Target, a bacterial cupin domain-containing protein: MRKRVAVFRELQSSTMPLIDAARPEFQRELLSIIGQGVAEDGAIVPPITDVEGFHLSIVRVEPGKGSALHKHRTVEVFMPLNGRFSVQWGDQGEHEIFLDQYDVISLPVGVLRGFRNESSGQALLLVIIGGDDPGNVEWTDEVMDAARRQGFGLDERGKITARSLSEGG

Starting minibinder, 76 residues: MREAMREREEKVMRVFRRRLEGYREDPDLFLKNSGAQINRYAYYYARLQGDPAAARRRVEELAREALAEFKERLRR

A model of the two together, with the target as the first chain:
Amino acid sequence: MRKRVAVFRELQSSTMPLIDAARPEFQRELLSIIGQGVAEDGAIVPPITDVEGFHLSIVRVEPGKGSALHKHRTVEVFMPLNGRFSVQWGDQGEHEIFLDQYDVISLPVGVLRGFRNESSGQALLLVIIGGDDPGNVEWTDEVMDAARRQGFGLDERGKITARSLSEGG
Amino acid sequence: MREAMREREEKVMRVFRRRLEGYREDPDLFLKNSGAQINRYAYYYARLQGDPAAARRRVEELAREALAEFKERLRR
Repeated sequence: MRKRVAVFRELQSSTMPLIDAARPEFQRELLSIIGQGVAEDGAIVPPITDVEGFHLSIVRVEPGKGSALHKHRTVEVFMPLNGRFSVQWGDQGEHEIFLDQYDVISLPVGVLRGFRNESSGQALLLVIIGGDDPGNVEWTDEVMDAARRQGFGLDERGKITARSLSEGG
Repeated sequence: MREAMREREEKVMRVFRRRLEGYREDPDLFLKNSGAQINRYAYYYARLQGDPAAARRRVEELAREALAEFKERLRR
């Protein structure tokens, strides 16, 4: 039974959960709960791993921070647990809505999307990712250009590598 | 070229105006929280203009214009 229970205050936090966090405006903390989702931090060990059909996490986000535009091969749900978030979608993030506490959006496969904390204080976003294997995240050229300039990349498993701090290639 | 840029500016202004409705109680928070949006639009404008600094200045100008417009509307 303990393998099926997660205690919030005991959750492991990742501060570079995905490669977009190489940019300050996309820094956030990922609290993985059920499965790894699409996390690119190879060190994440979620407390619950034997659930099929979906992944579940909480993102802790400072004001004005959020994610860059991205997509993956399974559906995604966002629900603010407090504060106010926005969700952007489209190839240039040209569409946007606001979500208040407990509002919900479901995001279909194939649409670039991102989120932002629109509050004045820290806020929590519940994230559900459908499927057993959501695959690797697809990032825009803008995100990958910025990451590579800082020496970050992704390996074939979709995990973050840091090249500029190692021997040249 | 000038027509395509006006269409993009109109789209950007439409987005900023919509975002501002979420900030009625603290409109000045809009600029503080819009950094990522401004960076994204500046990135795409730079590709059209070929001048990244000018593109960023124009997007920031549009954000400030939207804020000023919104504050004036709130006074009424």

The site was a stretch of the target's strands, including Glu96, Phe98 and Arg116, bordered by loops around Glu25, Gly64, Gln92 and Glu118 and by helical residues near Glu142. The binder faced it with helices 1 and 2. Every structure and binding effect described here was calculated, not measured. Each variant carried one replacement and was compared with the template, meaning the best design up to that point.

Tyr41→Phe, in binder helix 2, was predicted to improve binding greatly. The tyrosine had only grazed the target's Gln92, Gly93 and Glu94, and the phenylalanine still just brushed Gln92. The larger changes were nearby: binder Val15 now packed against target Glu94, and binder Gln37 moved its hydrogen bond from target Arg116 to the Gln92 backbone. Removing the hydroxyl may have let this loop settle better against the binder. This variant became the template.

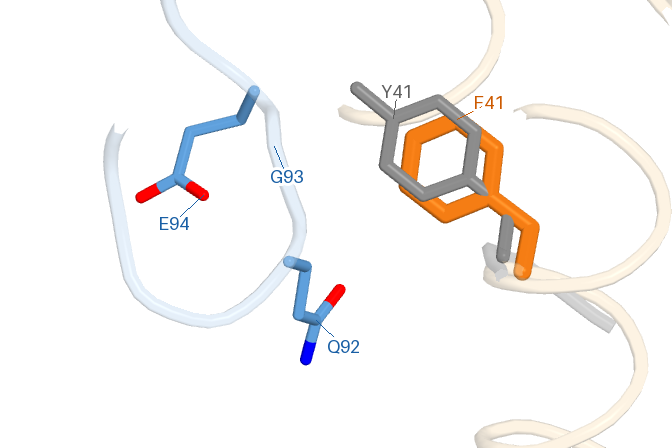
Tyr41→Phe beside target Gln92, Gly93 and Glu94, with the old side chain gray, the new one orange and target residues blue. Here and below, any dashes link polar atoms that lie close in one sampled model; some don't hold up in repeat predictions, and the text doesn't count them.

Asn33→Met, also in helix 2, was expected to reduce affinity sharply. The asparagine had hydrogen-bonded to the backbone of target Gly64, Glu118 and Ser119 while resting against Gly64 and Glu118. Methionine has no amide to make such bonds, a likely cause, although the variant could not be placed reliably on the target.

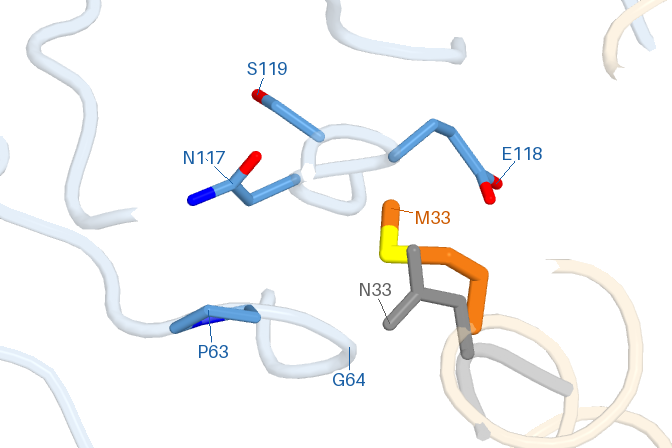
Asn33→Met, laid onto the template's pose, near target Gly64, Glu118 and Ser119.

With Leu29→Arg in helix 2, binding was predicted to be severely impaired. Leucine had lain against target Ser120, whereas arginine hardly reached Glu118. Despite some new contacts, binder Arg19 lost its salt bridge to Glu118, and Asn33 its bond to the Gly64 backbone. A long, charged side chain apparently unsettled this corner.

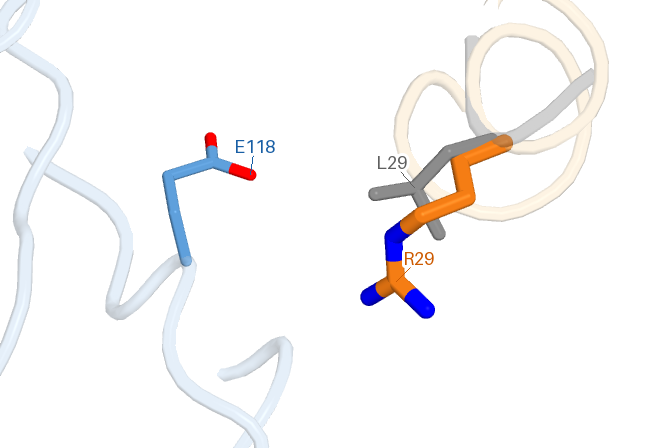
Leu29→Arg near target Glu118, with the old binder laid onto the new pose.

A large drop in affinity was expected from Ala36→Arg. This helix 2 alanine had sat against the target's Glu25 and Phe26. The variant's pose was too uncertain to interpret, but a space that suited a methyl group probably had no room for arginine.

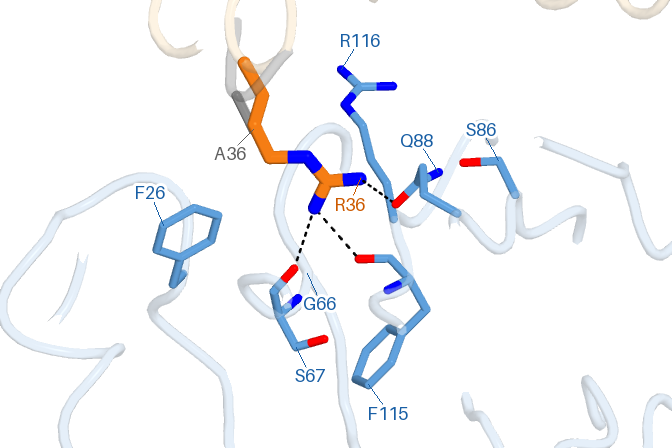
Ala36→Arg with target residues including Phe26, Ser67 and Arg116.

Asn33→Phe was predicted to impair binding heavily, and no dependable pose emerged. Like methionine, phenylalanine is bulkier than asparagine and presumably could not replace its hydrogen bonds to the target's loop backbones.

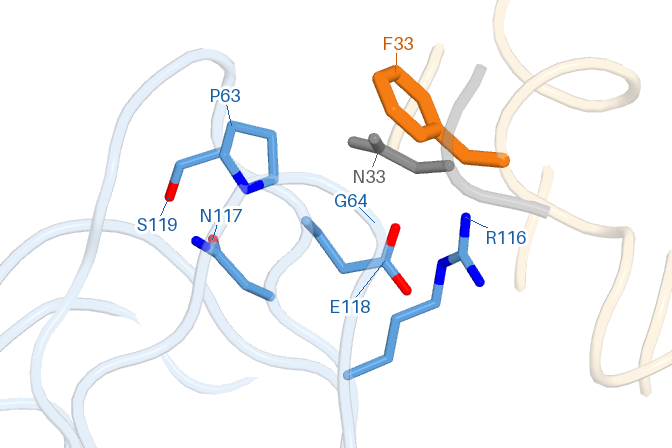
Asn33→Phe near target Gly64, Glu118 and Ser119.

For Gln37→Ser, in helix 2, the expected affinity fell steeply. Serine bonded to target Arg116 instead of the Gln92 backbone, which it was probably too short to reach. Binder Arg40 picked up a bond to that backbone but stopped packing against Gln92, and Asn33 no longer rested on target Glu118.

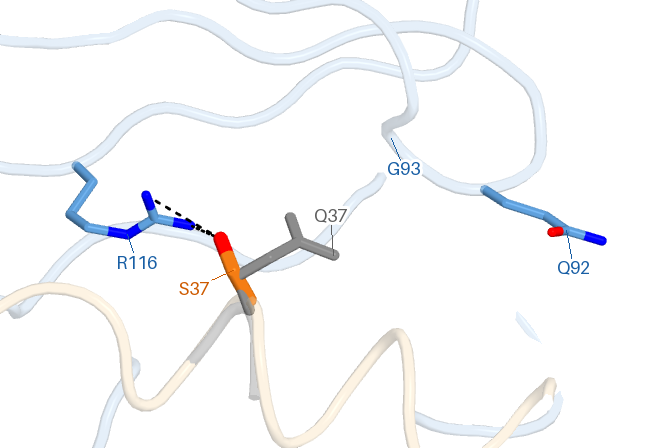
Gln37→Ser with target Gln92, Gly93 and Arg116.

Lys11→Met, in helix 1, was predicted to improve binding. Both side chains lay against target Glu94, and binder Phe41 now packed properly against target Gln92. The lysine had formed no salt bridge with Glu94, so an uncharged chain of similar length may have served this packing role better. The variant, carrying Met11 and Phe41, became the template.

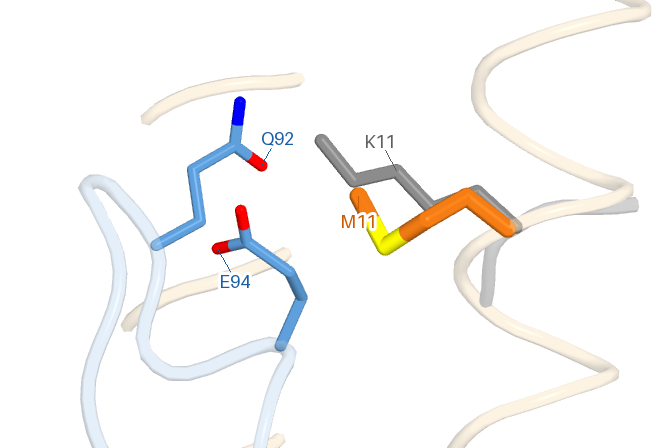
Lys11→Met beside target Gln92 and Glu94.

One turn along helix 1, Val15→Ala was expected to reduce affinity. Alanine still touched target Glu94, as valine had, and binder Phe41 gained contact with it too. The contacts offered no clear explanation, though the smaller side chain may have filled the space less well.

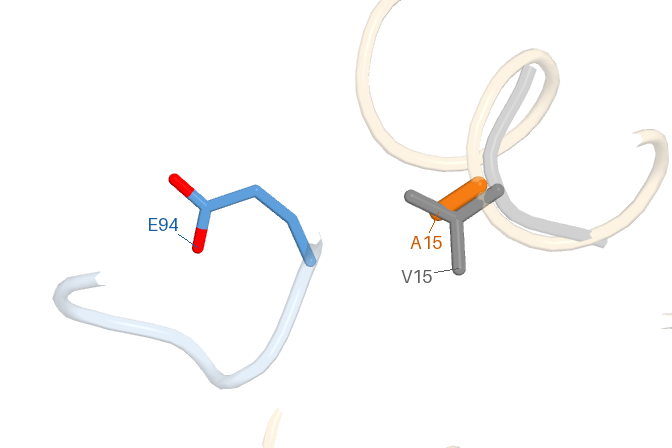
Val15→Ala against target Glu94.

Arg8→Gln left predicted binding essentially unchanged. In the template, this helix 1 arginine only skimmed target Gln92, while glutamine formed a hydrogen bond to it. An extra bond at the rim was apparently worth little, and Arg8 stayed.

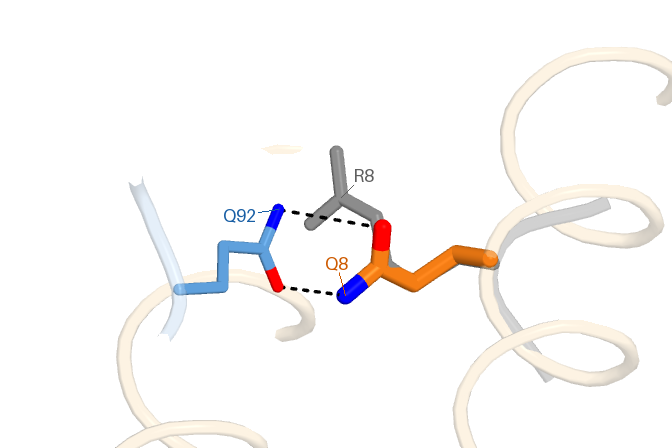
Arg8→Gln near target Gln92.

Phe41→Tyr, which restored the original residue alongside Met11, was predicted to impair binding markedly. Tyrosine kept the packing on target Gln92 and added hydrogen bonds to the Gln92 and Gly93 backbone. Across the interface, however, binder Tyr23 and Asn33 lost their bonds to the backbone of target Glu118 and Gly64, respectively, and Leu29 left target Ser120. Accommodating the hydroxyl may have shifted the binder, trading more valuable contacts for local ones.

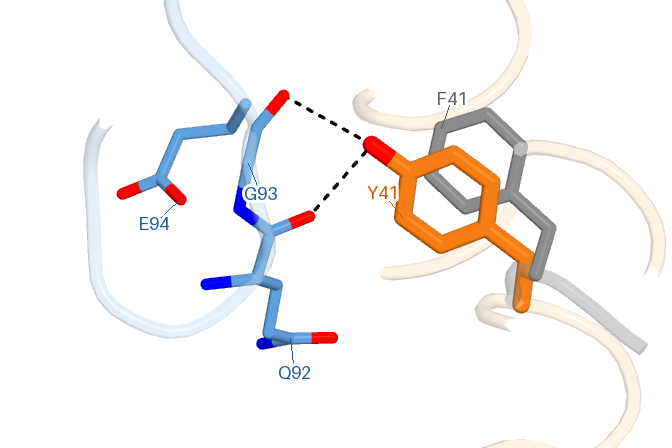
Phe41→Tyr beside target Gln92, Gly93 and Glu94.

Asn33→Met, now made in the template containing Met11, was expected to reduce affinity. This time a pose was obtained, with methionine leaning on target Pro63 and the asparagine's backbone bonds gone. Binder Tyr23 also lost its bond to the target's Glu118 backbone, and the packing of Leu29 and Phe41 disappeared, suggesting that Asn33 helped hold the wider interface in place.

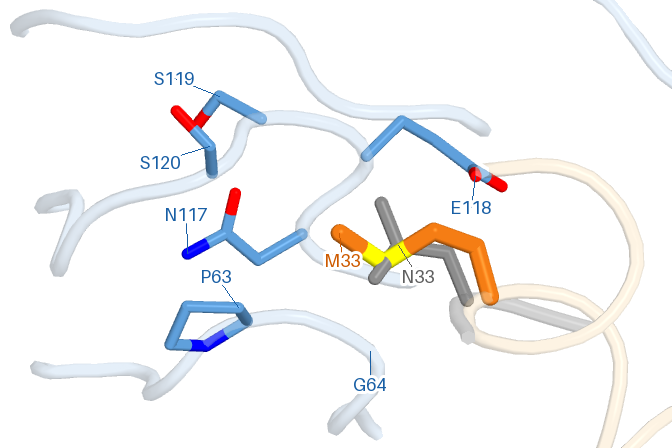
Asn33→Met near target Pro63, Gly64, Glu118 and Ser119.

No appreciable change in binding was predicted for Phe70→Leu. Neither residue at this helix 3 position made lasting contact with the target, and the template kept its phenylalanine.

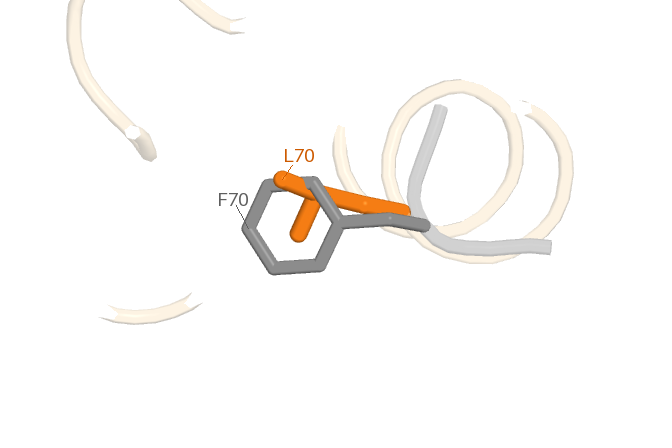
Phe70→Leu, with no target residue close enough to be drawn.

Arg19→His, in helix 1, was expected to reduce affinity substantially. Arginine had formed salt bridges with target Glu96 and Glu118, despite lying near the positively charged Arg116. Histidine hydrogen-bonded to both glutamates and packed against them and Phe98, while binder Phe41 lost its packing on target Gln92. Histidine is mostly uncharged at neutral pH, so the missing charge was the likely cost.

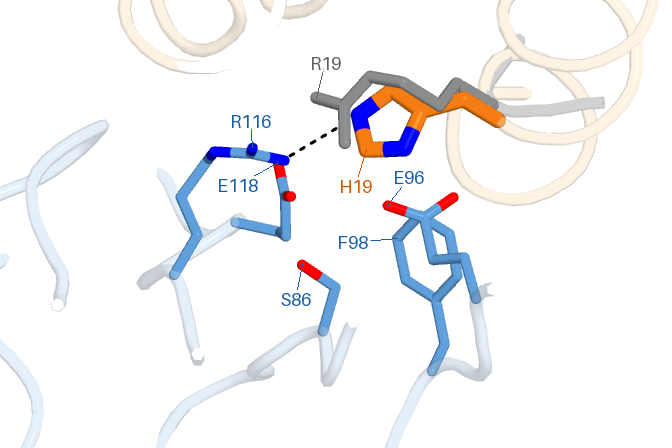
Arg19→His among target Glu96, Phe98, Arg116 and Glu118.

Predicted binding was impaired by Gln37→Ala. Alanine gave up the bond to the target's Gln92 backbone and made only glancing contact with Arg116. Binder Arg8 and Arg40 formed hydrogen bonds to Gln92, but these apparently did not compensate, and both Arg40 and Phe41 stopped packing against it.

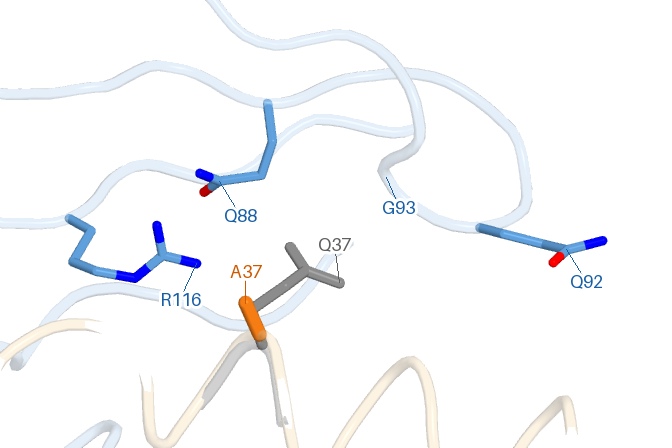
Gln37→Ala with target Gln88, Gln92 and Arg116.

Gln37→Asn was expected to lower affinity. The amide, now one methylene shorter, bonded to target Arg116 in place of the Gln92 backbone. Helix 1 gained some contacts, but binder Leu29 and Phe41 lost their packing. Together with serine and alanine, this suggested that glutamine's reach mattered, and that polarity alone was not enough.

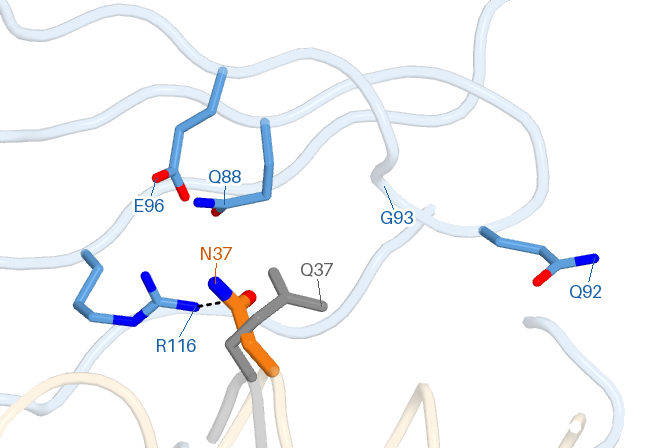
Gln37→Asn with target Gln92, Glu96 and Arg116.

Asn33→Ser was predicted to impair binding strongly. The bonds to the target's Gly64, Glu118 and Ser119 backbone vanished, replaced by one from the serine's own backbone to target Arg116. Binder Tyr43 gained packing on target Asp141 and Asp145, but Tyr23 loosened from Glu118 and Leu29 from Ser120. Since a small polar residue fared poorly as well as bulky nonpolar ones, the fit seemed to depend on asparagine's particular length and amide.

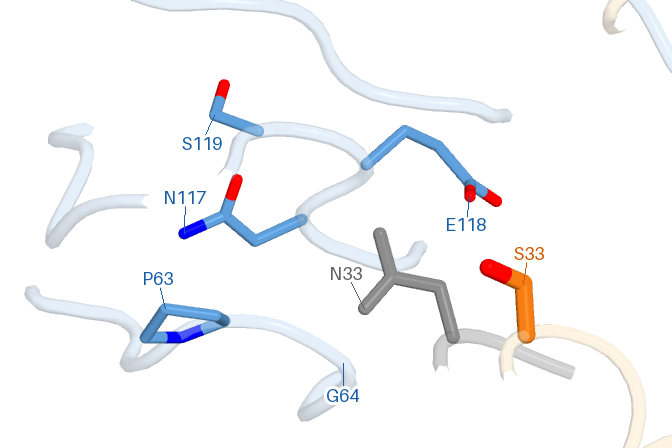
Asn33→Ser near target Gly64, Glu118 and Ser119.

The best design overall combined Tyr41→Phe and Lys11→Met. Its interface was modelled with confidence, and it was predicted to bind far better than the starting design.

Final sequence: MREAMREREEMVMRVFRRRLEGYREDPDLFLKNSGAQINRFAYYYARLQGDPAAARRRVEELAREALAEFKERLRR

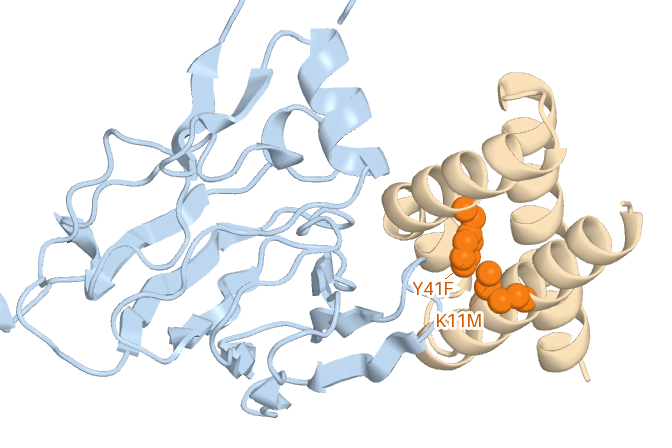
The final complex, with the target pale blue, the binder pale orange and the replaced side chains, Met11 and Phe41, as orange spheres.

For this target, the predictions favored precise polar anchors with well-fitted nonpolar side chains around them. The anchors were Asn33 against the target's Gly64, Glu118 and Ser119 backbone, Gln37 reaching the Gln92 backbone, and a positively charged Arg19 pairing with target Glu96 and Glu118. Around them, the preferred residues were Phe41 on target Gln92, Met11 and Val15 on Glu94, Leu29 on Ser120, and a small Ala36 against Glu25 and Phe26. Binder Tyr23, Asn39, Arg40, Tyr43, Tyr44 and Arg47 also met the target but were never varied, while positions 8 and 70 tolerated the replacements tried.

The changes to avoid, by these predictions, were a hydroxyl on the ring at 41, arginine at 29 or 36, shorter side chains at 15 or 37, and loss of the amide at 33 or the charge at 19. New hydrogen bonds did not by themselves raise predicted affinity, so a replacement was best judged by what it preserved across the whole interface.